The target was ThiS, a small bacterial sulfur carrier protein. The site was a patch of strands and adjoining loops, where exposed hydrophobic side chains lay among many acidic ones.

Target sequence: MRVRYGQQEYEFAERMSVRKLLERLGVLPETVVVVRNEEIVTEDEMLDINDEVELIRVVSGGRAGV

Starting antibody Fv: VH: EVQLVQSGAEVKKPGESLKISCKGSGYSLTYSIVGWVRQMPGKGLEWMGVILIVTSYTRYSPSFQGQVTISADKSISTAYLQWSSLKASDTAMYYCARLPINSGKSYNPENRPVWGKGTTVTVSS VL: QSVLTQPPSASGTPGQRVTISCSGSSSNIGSGSVYWYQQLPGTAPKLFIYRNKRADSGVPDRFSGSKSGTSASLAISGLRSEDEADYYCAAYDRSIRGRVFGTGTKVTVL

Co-folded model of the target and the binder:
């Protein structure tokens, strides 16, 4: 999967959950909205190898997924 | 019930500006992705672009990039579609839609997609 | 540009099974989920099928979706007069980084 976070880009050759992706990148779940192929996905959703994923930072107090 | 309320029908002349709106009724769109869809008279559906309301993060379909502006006001749970200079070819029905939110858990009615009833825009001299 | 190709029309008599094809590419149907919308005359589209399943419990269970490779199919079993509508497939396209609709299929009940 290809992952964008601001100016950073990452590639992963494996399936993983949104939770696992955020752990690997050291990103706190409450600080971002995770978007897969222009749809919001939550921590328990699985991400596949062909997915395009963006982590969109939510400014402090943003209520992403809480 | 959850609904998207779109602004009323518009009759315009070429060269005029226009901003139409899409607001969540009975709930907030803040943590939603809203898409805009054009349907020209007698034609099919076309995605124009999407916006994440809370951040105003936007993506345009290539044929609409530079042709329209998609924006949001999160304080009033509203998305907008805007033209700086209308053309007769902009005559169409315009829908807004809340896209699905995908969870790996059980069904949640608040995550399902919802469509507005549409806004008719007529541009003629 | 990326367009999902559908037959312009399909028809059947009440009780028949009607299928609608949707041809795409590896950048859209081949790499992601497929949506199917019903548009009744004079109304907004309604999402019927998402990820090959009914989008919610309000969608009749006679509607089903499938995909294989770069193509998808919507099936309507037990066709009824209220199923007469336009049907659109849709998908995310990785090459344009945006959503695309199919060309649309008008279903007529004879």
């Amino acid at each position: 999967m290809r992952v964008r976070y601001g100016q950073q880009e990452y590639e992963f050759a494996e399936r993983m959950s949104v939770r696992k992706l955020l752990e690997r990148l050291g990103v706190l779940p409450e600080t971002v909205v995770v978007v897969r192929n222009e749809e919001i996905v939550t921590e328990d959703e699985m991400l596949d190898i062909n997915d395009e994923v963006e982590l969109i930072r939510v400014v402090s107090g943003g209520r992403a997924g809480v | 019930e959850v609904q998207l309320v779109q602004s009323g029908a518009e009759v315009k002349k070429p060269g005029e500006s226009l901003k139409i709106s899409c607001k969540g009724s009975g709930y907030s769109l803040t943590y939603s992705i809203v898409g805009w869809v054009r349907q020209m008279p007698g034609k099919g559906l076309e995605w124009m672009g999407v916006i994440l309301i809370v951040t105003s993060y936007t993506r345009y379909s290539p044929s609409f990039q530079g042709q329209v502006t998609i924006s949001a006001d999160k304080s009033i749970s509203t998305a907008y579609l805007q033209w700086s200079s209308l053309k007769a070819s902009d005559t169409a029905m315009y829908y807004c839609a809340r896209l699905p939110i995908n969870s790996g858990k059980s069904y949640n009615p608040e995550n399902r997609p919802v469509w507005g009833k549409g806004t008719t825009v007529t541009v003629s001299s | 540009q990326s367009v999902l190709t559908q037959p312009p029309s399909a028809s059947g008599t009440p009780g028949q099974r009607v299928t609608i094809s949707c041809s795409g590419s590896s950048s859209n149907i081949g790499s992601g989920s497929v949506y199917w919308y019903q548009q009744l005359p004079g109304t907004a589209p309604k999402l019927f099928i998402y990820r090959n399943k009914r989008a919610d419990s309000g969608v009749p269970d006679r509607f089903s979706g499938s995909k294989s490779g770069t193509s998808a199919s919507l099936a309507i079993s037990g066709l009824r007069s209220e199923d007469e509508a336009d049907y659109y497939c849709a998908a995310y396209d990785r090459s344009i980084r945006g959503r695309v609709f199919g060309t649309g299929t008008k279903v007529t009940v004879l």

All structures and binding effects described here were predicted by a model, not measured at the bench. H: and L: mark the antibody's heavy and light chains, each numbered sequentially, and unprefixed residues belong to ThiS. Each variant was compared with the parent sequence, the best design up to that point.

The first variant combined H:Y31H in CDR-H1 with H:V54P in CDR-H2, and the modelled interface deteriorated sharply. H:Tyr31 had grazed Ile40, and H:Val54 had grazed Val33 and Val58. In a shifted pose, the histidine met Val59 and the proline Ile56, while H:Ile33 lost Glu39 and Ile40. That disruption could not be assigned to either replacement alone.

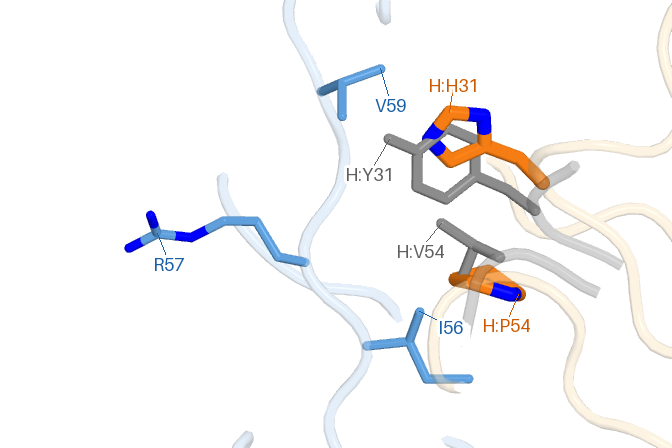
H:Y31H and H:V54P near Ile56, Arg57 and Val59, with the old binder laid onto the new pose, old side chains gray, new ones orange and target residues blue. The close-ups each come from a single predicted structure, whose polar contacts are dashed; the text follows the consensus of the predictions, so the two can differ.

L:Y92L, in CDR-L3, was predicted to be strongly deleterious. The tyrosine had rested against Asn37, Glu38 and Glu52 and hydrogen-bonded to Glu52. With leucine, which lacks both ring and hydroxyl, the model could not place the antibody reliably.

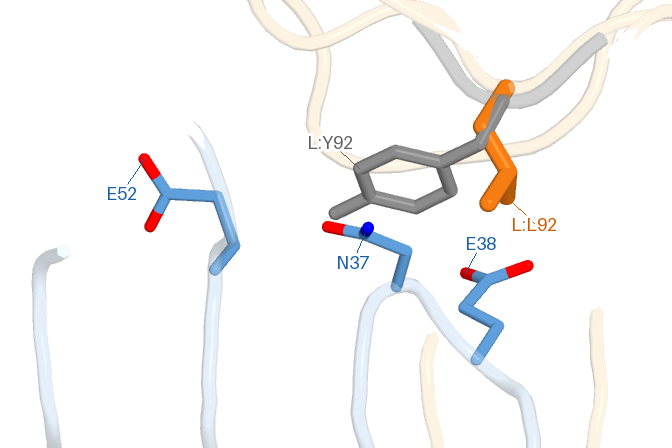
L:Y92L with Asn37, Glu38 and Glu52.

Predicted affinity decreased when H:P100G in CDR-H3 was paired with L:R97H in CDR-L3. Glycine only brushed Glu39, where proline had sat firmly. Histidine removed a positive charge near Arg4 and hydrogen-bonded to Glu52, but the H:Lys105 salt bridge to Asp44 disappeared. A looser CDR-H3 was one possible cause, though neither replacement was isolated.

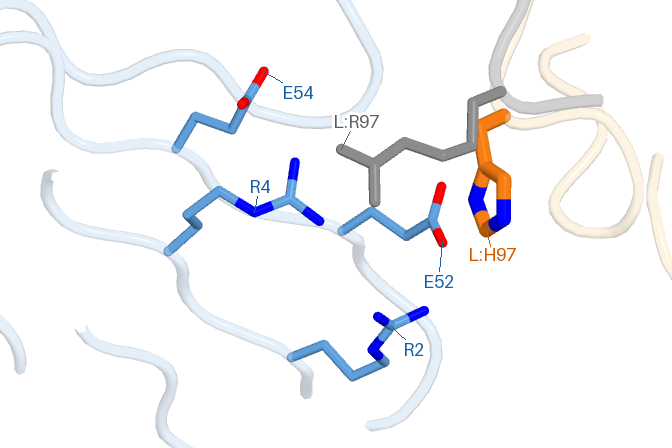
L:R97H with Arg2, Arg4, Glu52 and Glu54.

Together, H:I33L in CDR-H1 and L:R97D were predicted to be neutral. Leucine kept the contacts with Val35, Glu39 and Ile40 and added Glu38, while aspartate turned the like-charge pairing with Arg4 into a salt bridge. Losses elsewhere, including the L:Arg99 hydrogen bond to the Asn37 backbone, may have offset these gains.

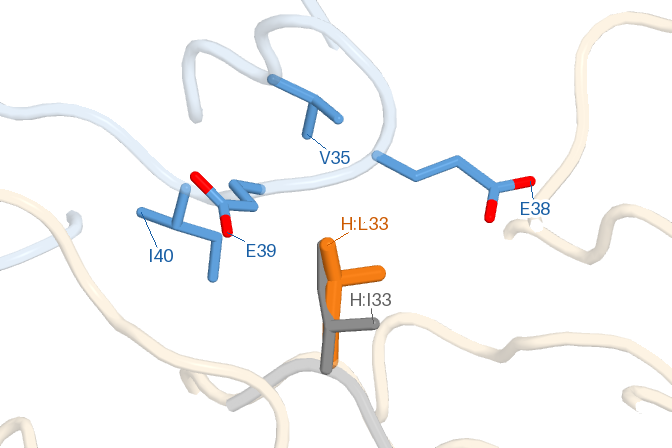
H:I33L with Val35, Glu38, Glu39 and Ile40.

With H:S32L, in CDR-H1, the modelled interface deteriorated. Leucine skimmed Ile40 just as serine had, while H:Pro100 lost Glu39 and H:Ser103 lost its hydrogen bond to Thr42. The extra bulk seemed to disturb CDR-H3 without finding a useful surface.

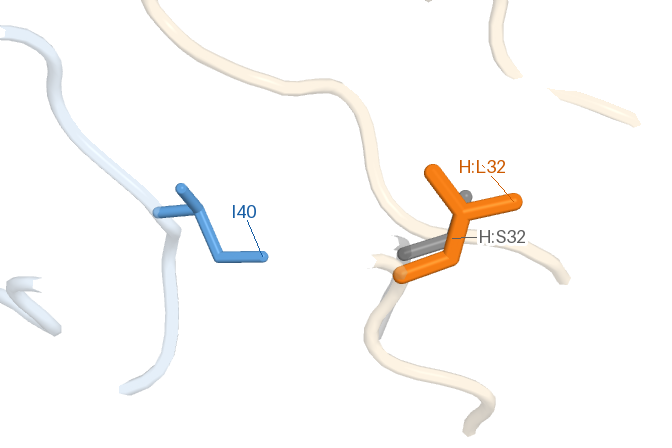
H:S32L beside Ile40.

L:R97W decreased predicted affinity. Tryptophan removed the charge near Arg4 and lay against Arg2 and Glu52, but the salt bridge between H:Lys105 and Asp44 was lost. The local contacts did not explain the decline.

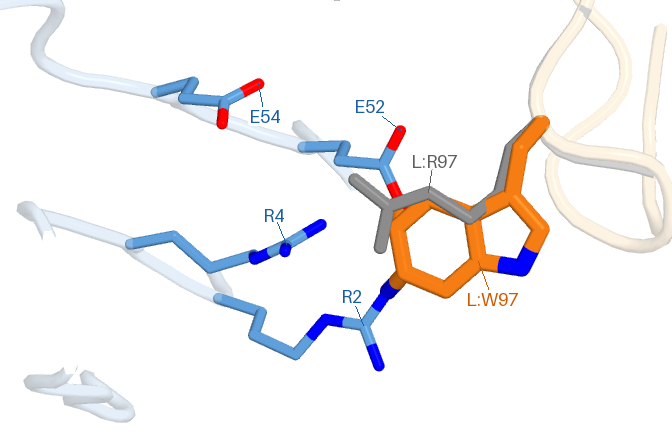
L:R97W with Arg2, Arg4, Glu52 and Glu54.

H:N102V, in CDR-H3, improved the modelled interface and entered the parent sequence. Valine gave up asparagine's hydrogen bond to Glu39 but nestled against Glu39 and Glu45, keeping the backbone-to-backbone hydrogen bonds with Ile40 and Thr42. Beta-branched residues favor an extended backbone, so valine may have steadied this strand-like pairing.

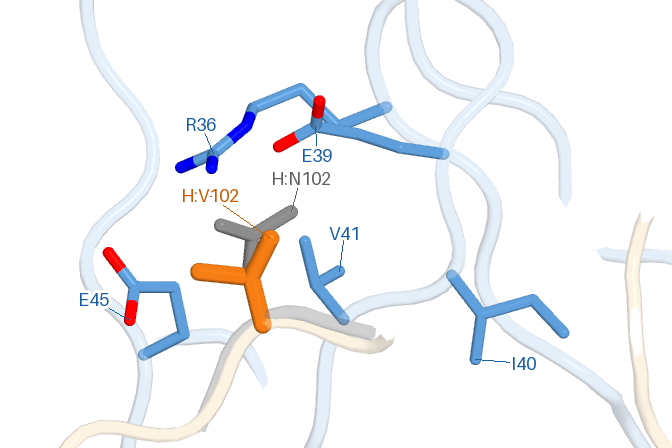
H:N102V with Arg36, Glu39, Ile40, Val41 and Glu45.

L:I29F, in CDR-L1, left predicted affinity essentially unchanged. Neither residue made lasting contact with ThiS. Salt bridges from L:Arg51 to Glu45 and L:Arg94 to Glu52 dropped out with no evident net cost, and isoleucine stayed.

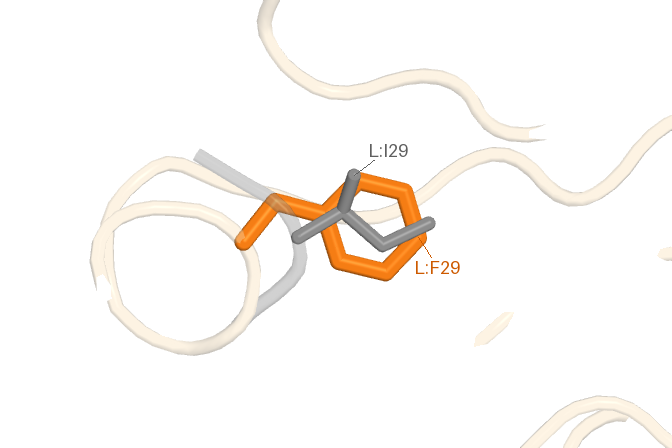
L:I29F, with no target residue close enough to be drawn.

H:Y57H, in CDR-H2, was predicted to be neutral and was not kept. Histidine preserved the hydrogen bond to Glu54 and the contact with Ile56, losing only the packing against Glu54. A smaller polar ring apparently sufficed.

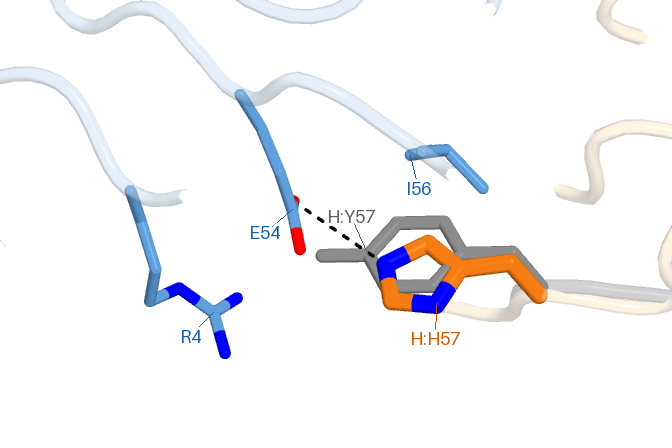
H:Y57H with Arg4, Glu54 and Ile56.

Predicted affinity increased with H:T55V in CDR-H2 plus H:P113E in CDR-H3, and both joined the parent sequence. Threonine had touched Ile56, whereas valine met Val58, a plausible hydrophobic match. Position H:113 had no persistent target contact before or after, and L:Arg94 and L:Arg99 lost hydrogen bonds. An indirect effect of the glutamate remained possible, so the credit belonged to the pair.

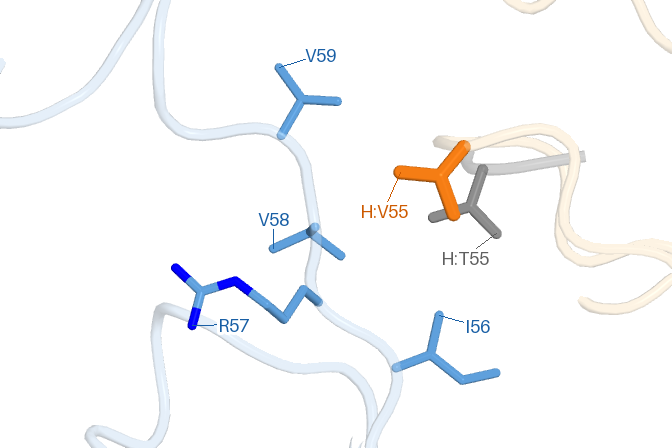
H:T55V with Ile56, Arg57, Val58 and Val59.

L:Y92R caused a large decrease in predicted affinity. Arginine formed a salt bridge with Glu52 and still touched Asn37, but lost tyrosine's packing against Glu38 and Glu52. L:Ser31 and L:Arg51 also lost contacts. Taken with the leucine result, this suggested that the broad aromatic ring mattered more than complementary charge.

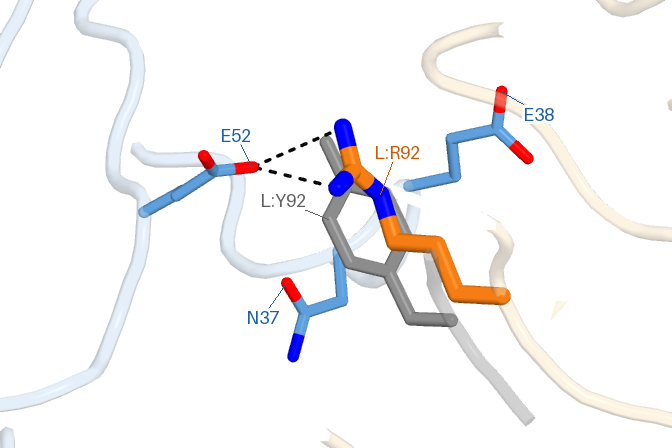
L:Y92R with Asn37, Glu38 and Glu52.

The modelled interface deteriorated badly with H:S103L, in CDR-H3. Leucine still touched Thr42 but could not replace serine's hydrogen bond to it, and the neighboring H:Val102 lost its backbone bond to Thr42 too. A small polar side chain probably helped hold the loop in register.

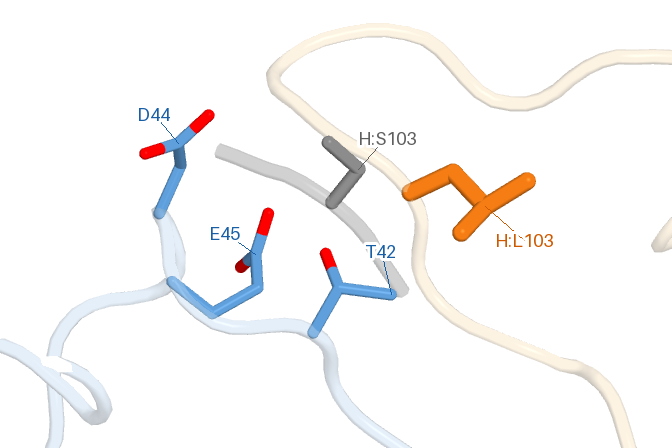
H:S103L with Thr42, Asp44 and Glu45.

H:I33L, now on its own, was predicted to be beneficial and was carried forward. Leucine again added Glu38 to the contacts with Val35, Glu39 and Ile40. Framework residue H:Trp47 gained a hydrogen bond to Glu38, although L:Arg99 lost its salt bridge to Glu39. Leucine's branching seemed to fit this surface better. The earlier neutral result could have reflected either L:R97D or the different parent sequence.

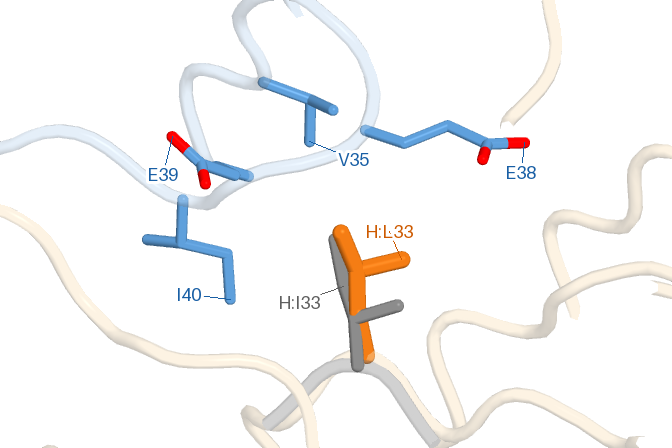
H:I33L with Val35, Glu38, Glu39 and Ile40.

Predicted affinity held steady with L:S31G, in CDR-L1, and serine was retained. Glycine kept only a faint contact with Asn50, and L:Arg94 lost its bonds to Asn50 and Glu52. These interactions appeared to contribute little overall.

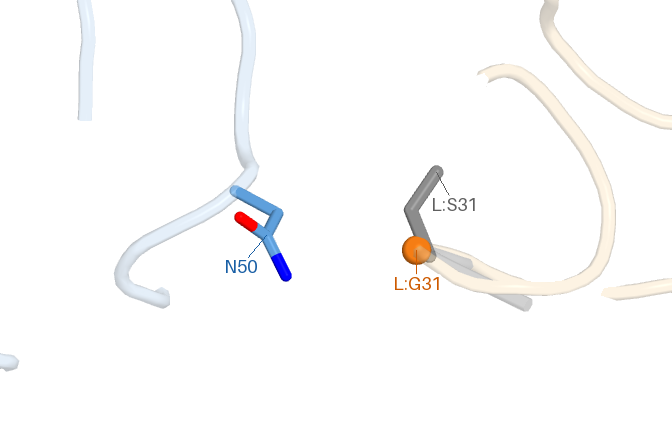
L:S31G beside Asn50.

Tried on the updated parent sequence, H:Y57H was again predicted to be neutral. Histidine bonded to Glu54 and touched Ile56, as tyrosine had. L:Arg97 gained a salt bridge to Glu52, but it and L:Arg94 also approached the like-charged Arg2. Tyrosine stayed.

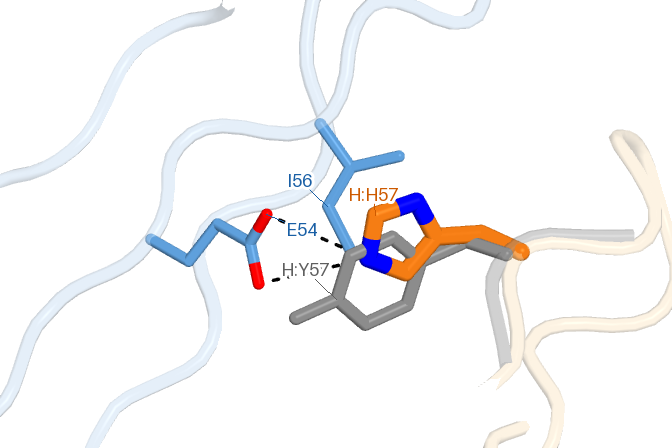
H:Y57H with Glu54 and Ile56.

The best design therefore carried H:I33L, H:T55V, H:N102V and H:P113E. Its modelled interface was confidently predicted and greatly improved over the start.

Final sequence: VH: EVQLVQSGAEVKKPGESLKISCKGSGYSLTYSLVGWVRQMPGKGLEWMGVILIVVSYTRYSPSFQGQVTISADKSISTAYLQWSSLKASDTAMYYCARLPIVSGKSYNPENREVWGKGTTVTVSS VL: QSVLTQPPSASGTPGQRVTISCSGSSSNIGSGSVYWYQQLPGTAPKLFIYRNKRADSGVPDRFSGSKSGTSASLAISGLRSEDEADYYCAAYDRSIRGRVFGTGTKVTVL

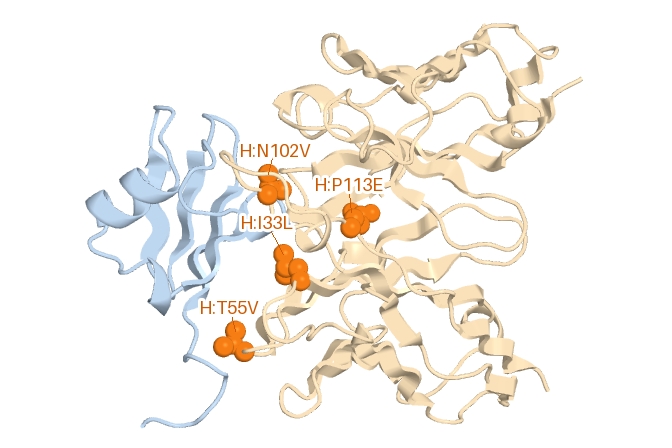
The whole final complex, with ThiS pale blue, the antibody pale orange and side chains differing from the start as orange spheres.

Overall, the predictions favored a CDR-H3 that paired with the backbone of Ile40 and Thr42, with valine at H:102 and a small hydrogen-bonding serine at H:103. They favored leucine at H:33 over Val35 and Glu38 to Ile40, and tyrosine at L:92 across Asn37, Glu38 and Glu52. Aliphatic CDR-H2 residues covered Val33, Ile56 and Val58, although valine at H:55 was never tested alone. Either tyrosine or histidine at H:57 served Glu54, and L:Tyr35 and L:Tyr50, never varied, hydrogen-bonded to Glu39.

The replacements to avoid, on these predictions, were leucine at H:32 or H:103, leucine or arginine at L:92, tryptophan at L:97, and the pairs H:Y31H with H:V54P and H:P100G with L:R97H. Despite the acidic site, no variant improved by adding a salt bridge, and close fit with intact backbone pairing appeared to count for more.